Q: The target is [ribosomal protein bS18]-alanine N-acetyltransferase from Comamonadaceae: MSAVLKTLEAQFEPLTAARIDEVVAIEQIAYAHPWARHHFADSLAAGYQAQLLTAGENLLGYFVAMRGVDEVHLLNITVAPVHQGQGWARVMLDALTLWSRAQGAQWLWLEVRISNYRAQQIYERYGYRRVGQRKNYYPAVQGKREDAIVMSLKL

The starting minibinder is: MNEKHPLYEYFQKNKEKKQEYFLIIKAYIEKNVSDPKEAEKKIEELQKYVASDDDEFFEELAKE

This is the structural model for those sequences.
């Protein structure tokens, strides 16, 4: 049997409790205000759509989404920093979008920090539109808070 | 005369990468959409999208 890293085929697989520590390690290096371990555990307990994108032993990224009434809310989408710039965010966004349509959802929603201009650009280029702003939505330094931009995609 | 996005030529020259992209998402849909008729519809949508030279394949790689 050959383990062939050179012919890496990326695939989605469900996030399991056993894999949360891997995800937390990425989350901590990707964000100034990362999700804690319990946010991932609670997402699994709630039955949210939580997926890893992997290639062999490499964790390329992950996303967590919650289905509501006729809508889906993207709660977390992350490409591991060392794997960014290779189209993996687009793979995850396309997978989420098709899955959401198959669930009968009419809208995808997300929030993004007002200061996160890069993520806002990614979502806008993908087709999301800015639809609102939530003041003091996110934690920031020294107990301060930061606004979120609310964005949506019509399905 | 429309100028093609820089990545358009990359994907045209690398059909294998387009197919890999398709297979990743197809497998996800097959595993995660429980209604087989809906899964088949979304896979067909994806197949048409991948086959079309749609500019969405040629957008800049996303960074998060």
């Amino acid at each position: 049997m050959s383990a062939v890293l050179k012919t890496l085929e990326a695939q989605f697989e469900p996030l399991t409790a056993a894999r949360i520590d891997e995800v937390v390690a990425i989350e901590q290096i990707a964000y100034a205000h990362p999700w804690a371990r319990h946010h991932f555990a609670d997402s699994l307990a709630a039955g949210y759509q939580a997926q890893l994108l992997t290639a062999g032993e490499n964790l390329l990224g992950y996303f967590v989404a919650m289905r509501g009434v006729d809508e889906v809310h993207l709660l977390n989408i992350t490409v591991a920093p060392v794997h960014q710039g290779q189209g993996w965010a687009r793979v995850m966004l396309d997978a989420l979008t098709l899955w959401s349509r198959a669930q009968g959802a009419q809208w995808l929603w997300l929030e993004v920090r007002i200061s996160n201009y890069r993520a806002q650009q990614i979502y806008e280029r993908y087709g999301y539109r800015r639809v609102g702003q939530r003041k003091n939505y996110y934690p920031a330094v020294q107990g301060k808070r930061e606004d979120a931009i609310v964005m949506s995609l019509k399905l | 005369m429309n100028e093609k996005h820089p990545l358009y030529e990359y994907f045209q020259k690398n059909k294998e990468k387009k197919q890999e992209y398709f297979l990743i998402i197809k497998a996800y849909i097959e595993k995660n959409v429980s209604d087989p008729k809906e899964a088949e519809k979304k896979i067909e949508e994806l197949q048409k999208y991948v086959a079309s030279d749609d500019d969405e394949f040629f957008e800049e790689l996303a960074k998060e």

A: All structures and outcomes here are predictions from a structural model, unverified by measurement.

Q: Does p.Glu20Ser push the binder's affinity up or down?

A: Up, by prediction, so it becomes the running best. Glu20, in the binder's first helix, only grazes target Leu8 and Ala10, and serine makes no lasting contact. The binder resettles, bringing its Tyr21 against target Asp94 and its Leu61 against target Arg90. Shedding a long, charged side chain may allow that fit.

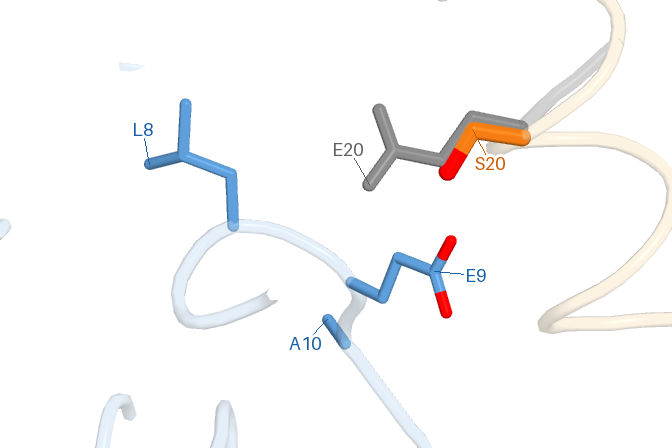
Binder p.Glu20Ser near target Leu8, Glu9 and Ala10, with the old side chain gray, the new one orange and target residues blue. Throughout, dashed lines are the polar contacts of just the one model drawn; the text follows the consensus of the predictions, so the two can differ.

Q: Where does the p.Lys42Ala mutant stand relative to the running best?

A: Ahead in predicted binding, and it is kept. Lys42, in the second helix, lies against target Leu98, Arg101 and Ala102, whereas alanine just brushes Leu98. The binder shifts, and its Glu45 reaches Leu98 and forms a salt bridge with Arg101. Removing a positive charge beside that arginine plausibly helps.

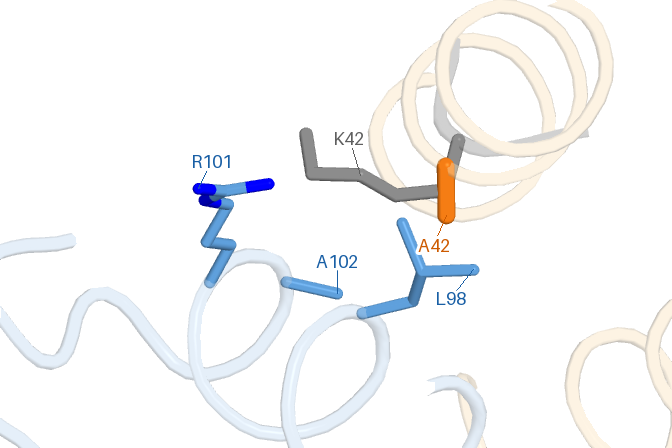
Binder p.Lys42Ala beside target Leu98, Arg101 and Ala102.

Q: What happens to binding when the binder carries p.Ile24Asn?

A: It is predicted to deteriorate, so Ile24 stays. This first-helix isoleucine nestles against target Ala10, Phe12 and Trp88. Asparagine keeps only Ala10, and the binder moves. A polar amide seems a poor replacement for hydrocarbon against aromatic rings.

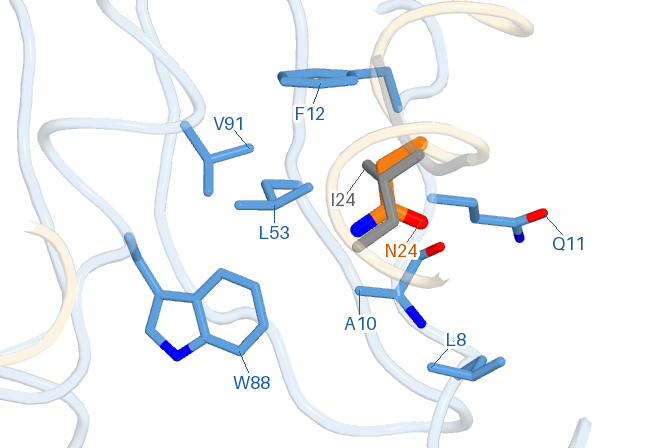
Binder p.Ile24Asn with target Ala10, Phe12 and Trp88.

Q: Would p.Ile29Leu help or hurt the interaction?

A: Neither, really, in the model, and it is not adopted. Leucine keeps this first-helix position's contact with target Leu98 and adds Trp99. Either hydrophobic isomer appears to serve.

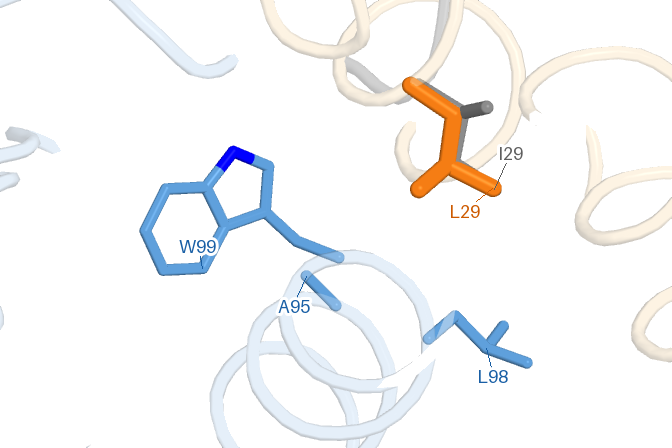
Binder p.Ile29Leu near target Ala95, Leu98 and Trp99.

Q: Does the p.Leu46Phe mutant show enhanced affinity over the running best?

A: No, predicted affinity is diminished, and Leu46 remains. The ring, on the second helix, keeps leucine's contact with target Leu98 and adds Asp94. However, binder Glu45 loses both Leu98 and its salt bridge to target Arg101, which may outweigh the gains.

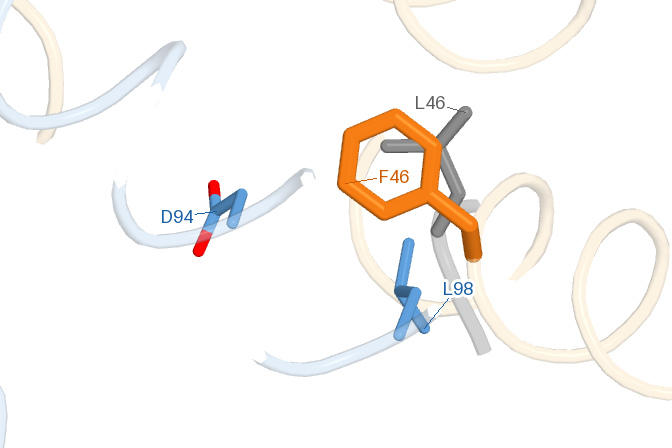
Binder p.Leu46Phe beside target Asp94 and Leu98.

Q: In your opinion, does p.Glu64Tyr move affinity up or down?

A: Up, the model suggests, making this the running best. The binder's terminal glutamate has no stable partner. Tyrosine settles against target Gly87, Arg90, Leu93, Ile122 and Tyr126, and hydrogen-bonds to the Tyr126 backbone. As the binder repositions, its Glu60 pairs with Arg90, though its Tyr49 loses contacts. A ring with a hydroxyl likely suits this patch by offering both nonpolar surface and a hydrogen bond.

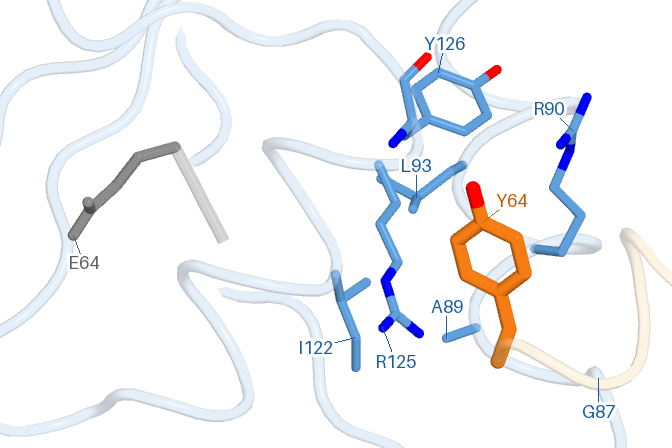
Binder p.Glu64Tyr among target Arg90, Leu93, Ile122 and Tyr126, with the old binder laid onto the new pose.

Q: How does p.Tyr28Phe/p.Tyr49Ile compare with the running best?

A: Level in predicted binding, so neither is retained. In the first helix, Phe28 preserves tyrosine's contacts with target Phe12, Gln51, Phe63, Ala95 and Trp99. It loses the hydrogen bond to target Gln49, but binder Asn32 picks one up, perhaps compensating. Position 49, in the second helix, goes from skimming target Arg90 and Asp94 to skimming only Asp94.

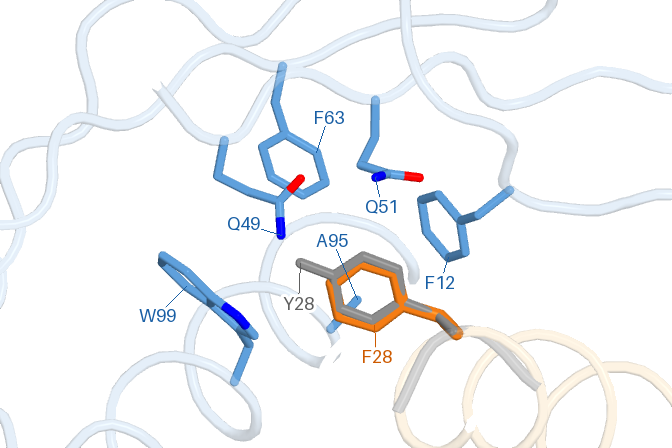
Binder p.Tyr28Phe amid target Phe12, Gln49, Gln51, Phe63, Ala95 and Trp99.

Q: What becomes of binding with p.Ala27Gly?

A: It is expected to stay level, and Ala27 is kept. Neither residue engages the target from this first-helix position. Glycine tends to weaken helices, but no cost shows here.

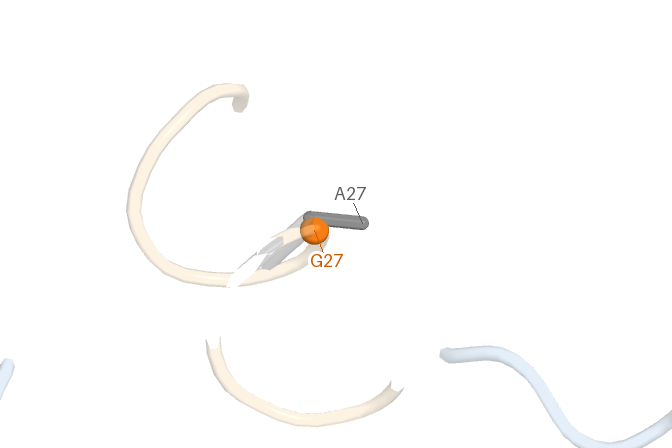
Binder p.Ala27Gly, with no target residue close enough to draw.

Q: Would p.Ala42Thr help or hurt?

A: Hurt, by prediction, so alanine stays. Both touch target Leu98, but with threonine, binder Glu45 loses Leu98 and its salt bridge to target Arg101. Since alanine also beats lysine, a small side chain here may leave room for its neighbors to engage.

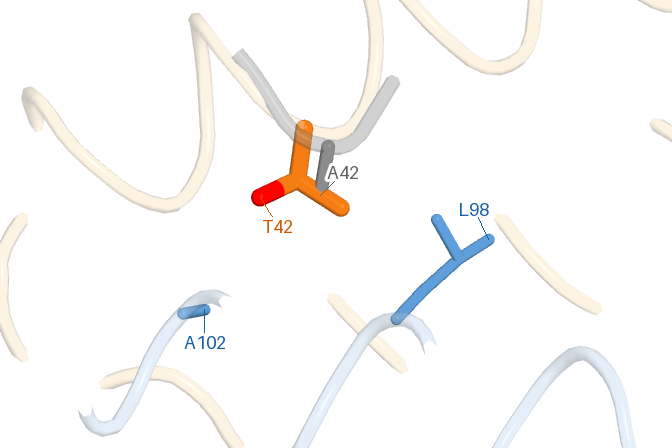
Binder p.Ala42Thr near target Leu98 and Ala102.

Q: Is affinity enhanced in the p.Asp53Met/p.Ala62Lys mutant?

A: Yes, predicted affinity is enhanced, and both are carried forward. Loop position 53 stays off the target, while Lys62, in the third helix, grazes target Gly85 where alanine made no contact. Elsewhere, binder Leu7 gains target Leu8, Ala55 and Asn58, while binder Glu60 loses its salt bridge. The direct contacts explain little, and neither substitution can be credited alone.

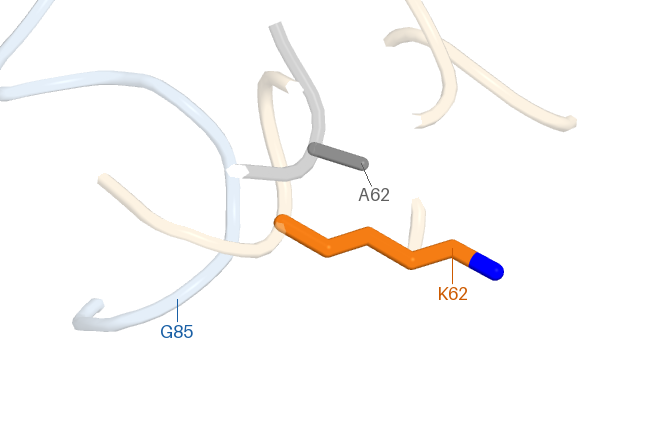
Binder p.Ala62Lys beside target Gly85.

Q: Would p.Glu9Lys/p.Tyr21Trp send affinity up or down?

A: Down, in the model, and both are dropped. Binder loop position 9 loses its backbone hydrogen bond to target Gln86. Trp21, in the first helix, keeps tyrosine's contact with target Val91 and a hydrogen bond to Asp94, and now leans on Arg90 and Asp94 too. Binder Leu7 loses its contacts. Either substitution could be responsible.

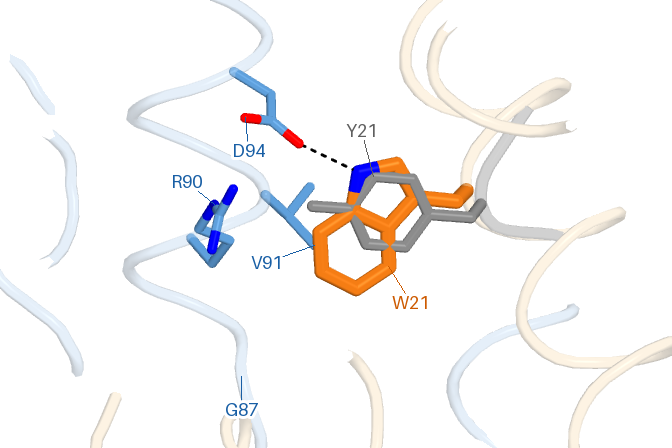
Binder p.Tyr21Trp with target Arg90, Val91 and Asp94.

Q: Where does p.Lys13Val stand against the running best?

A: Level in computed binding, so Lys13 stays. Neither side chain holds the target from this loop. Binder Leu7 again lets go, this time without apparent cost, so its contacts are a doubtful explanation for other outcomes.

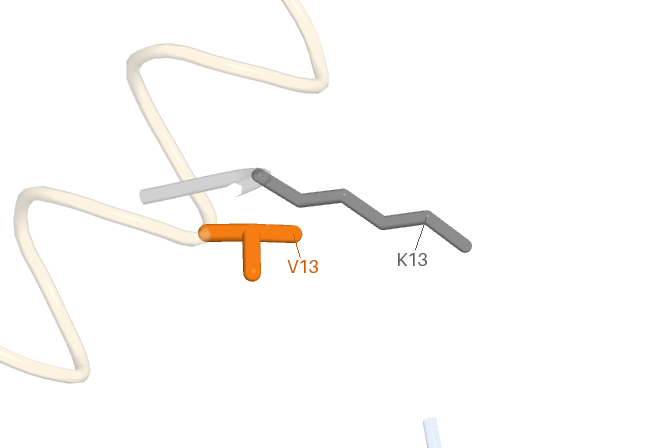
Binder p.Lys13Val, with the old binder laid onto the new pose and no target residue close enough to draw.

Q: What happens to binding if p.Leu46Phe is made on the present running best?

A: It is predicted to stay level, and leucine is retained. Both residues rest on target Leu98, with small gains and losses elsewhere. This time no salt bridge is lost, which may explain the difference. The larger ring offers no advantage in either setting.

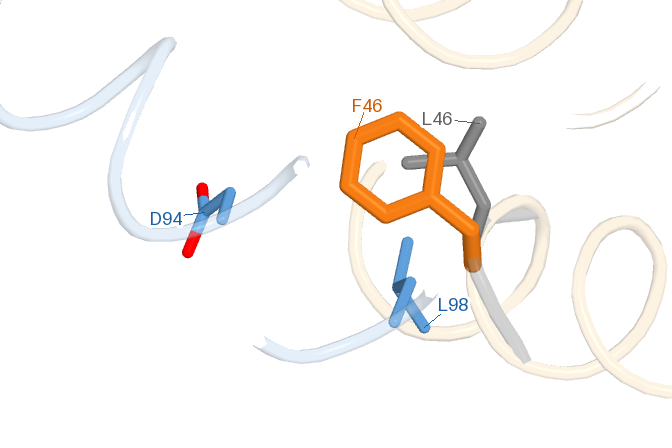
Binder p.Leu46Phe near target Asp94 and Leu98.

Q: Would p.Ile24His/p.Leu61Phe help or hurt the interaction?

A: Hurt greatly, by prediction, and neither is kept. His24 retains target Ala10 and hydrogen-bonds to its backbone, but gives up Phe12. In the third helix, Phe61 keeps leucine's contacts with target Gly87 and Arg90 and adds Gln86 and Val91. The binder also shifts. Losing Phe12 echoes the asparagine mutant, although the added bulk at 61 may share the blame.

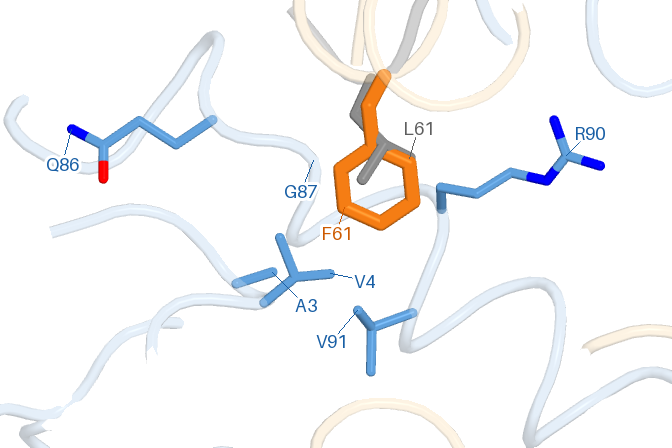
Binder p.Leu61Phe among target Gln86, Gly87, Arg90 and Val91.

Q: Does p.Tyr8Gln/p.Lys62Gln enhance affinity?

A: No, predicted affinity is sharply diminished, and both are discarded. Binder loop position 8 loses a faint touch on target Gln86, and Gln62 skims target Gly85 as lysine does. Binder Leu7 disengages again. These contacts do not explain so large a drop.

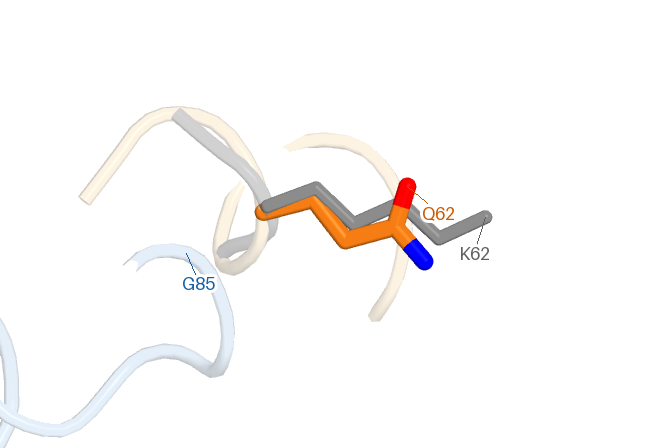
Binder p.Lys62Gln beside target Gly85.

Q: Does p.Leu61Gln push affinity up or down?

A: Down, the model indicates, so Leu61 stays. Glutamine keeps the contacts with target Gly87 and Arg90, including the backbone-to-backbone hydrogen bond with Gly87, and adds another bond to that backbone. Binder Leu7 comes away here too. The extra bond may not repay the cost of taking a polar amide out of water.

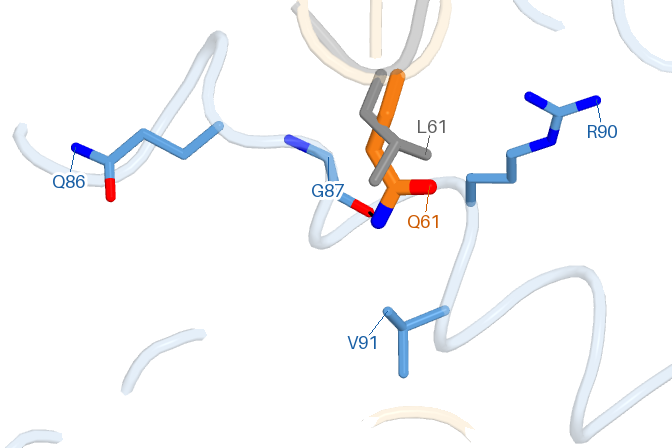
Binder p.Leu61Gln near target Gly87 and Arg90.

Q: Which design is best overall?

A: The one carrying p.Glu20Ser/p.Lys42Ala/p.Asp53Met/p.Ala62Lys/p.Glu64Tyr, predicted to bind far better than the start, with a confidently modelled interface: MNEKHPLYEYFQKNKEKKQSYFLIIKAYIEKNVSDPKEAEKAIEELQKYVASMDDEFFEELKKY

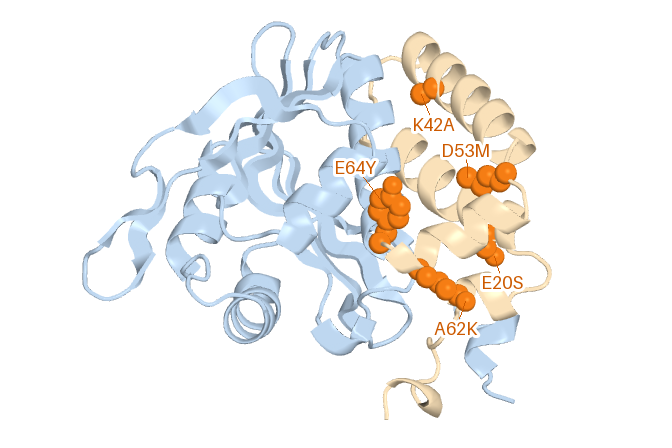
The final complex, target pale blue and binder pale orange, with side chains that differ from the start as orange spheres.

Q: What does this target want from a binder?

A: The predictions favor a hydrophobic face on the binder's first helix: Ile24 against target Ala10 and Phe12, Ile25 against Val91 and Ala95, an aromatic ring at 28 among Phe12, Phe63 and Trp99, and isoleucine or leucine at 29 against Leu98. Binder Tyr21 and Asn32 add hydrogen bonds to target Asp94 and Gln51, respectively.

They also favor small residues at binder positions 20 and 42, and leucine at 46 beside target Leu98. At the binder's tail, they prefer Leu61 against target Gly87 and Arg90, and Tyr64 reaching target Ile122 and Tyr126. They argue against polar replacements at 24 or 61, lysine or threonine at 42, and assuming that a larger ring or an extra hydrogen bond is enough to raise predicted affinity.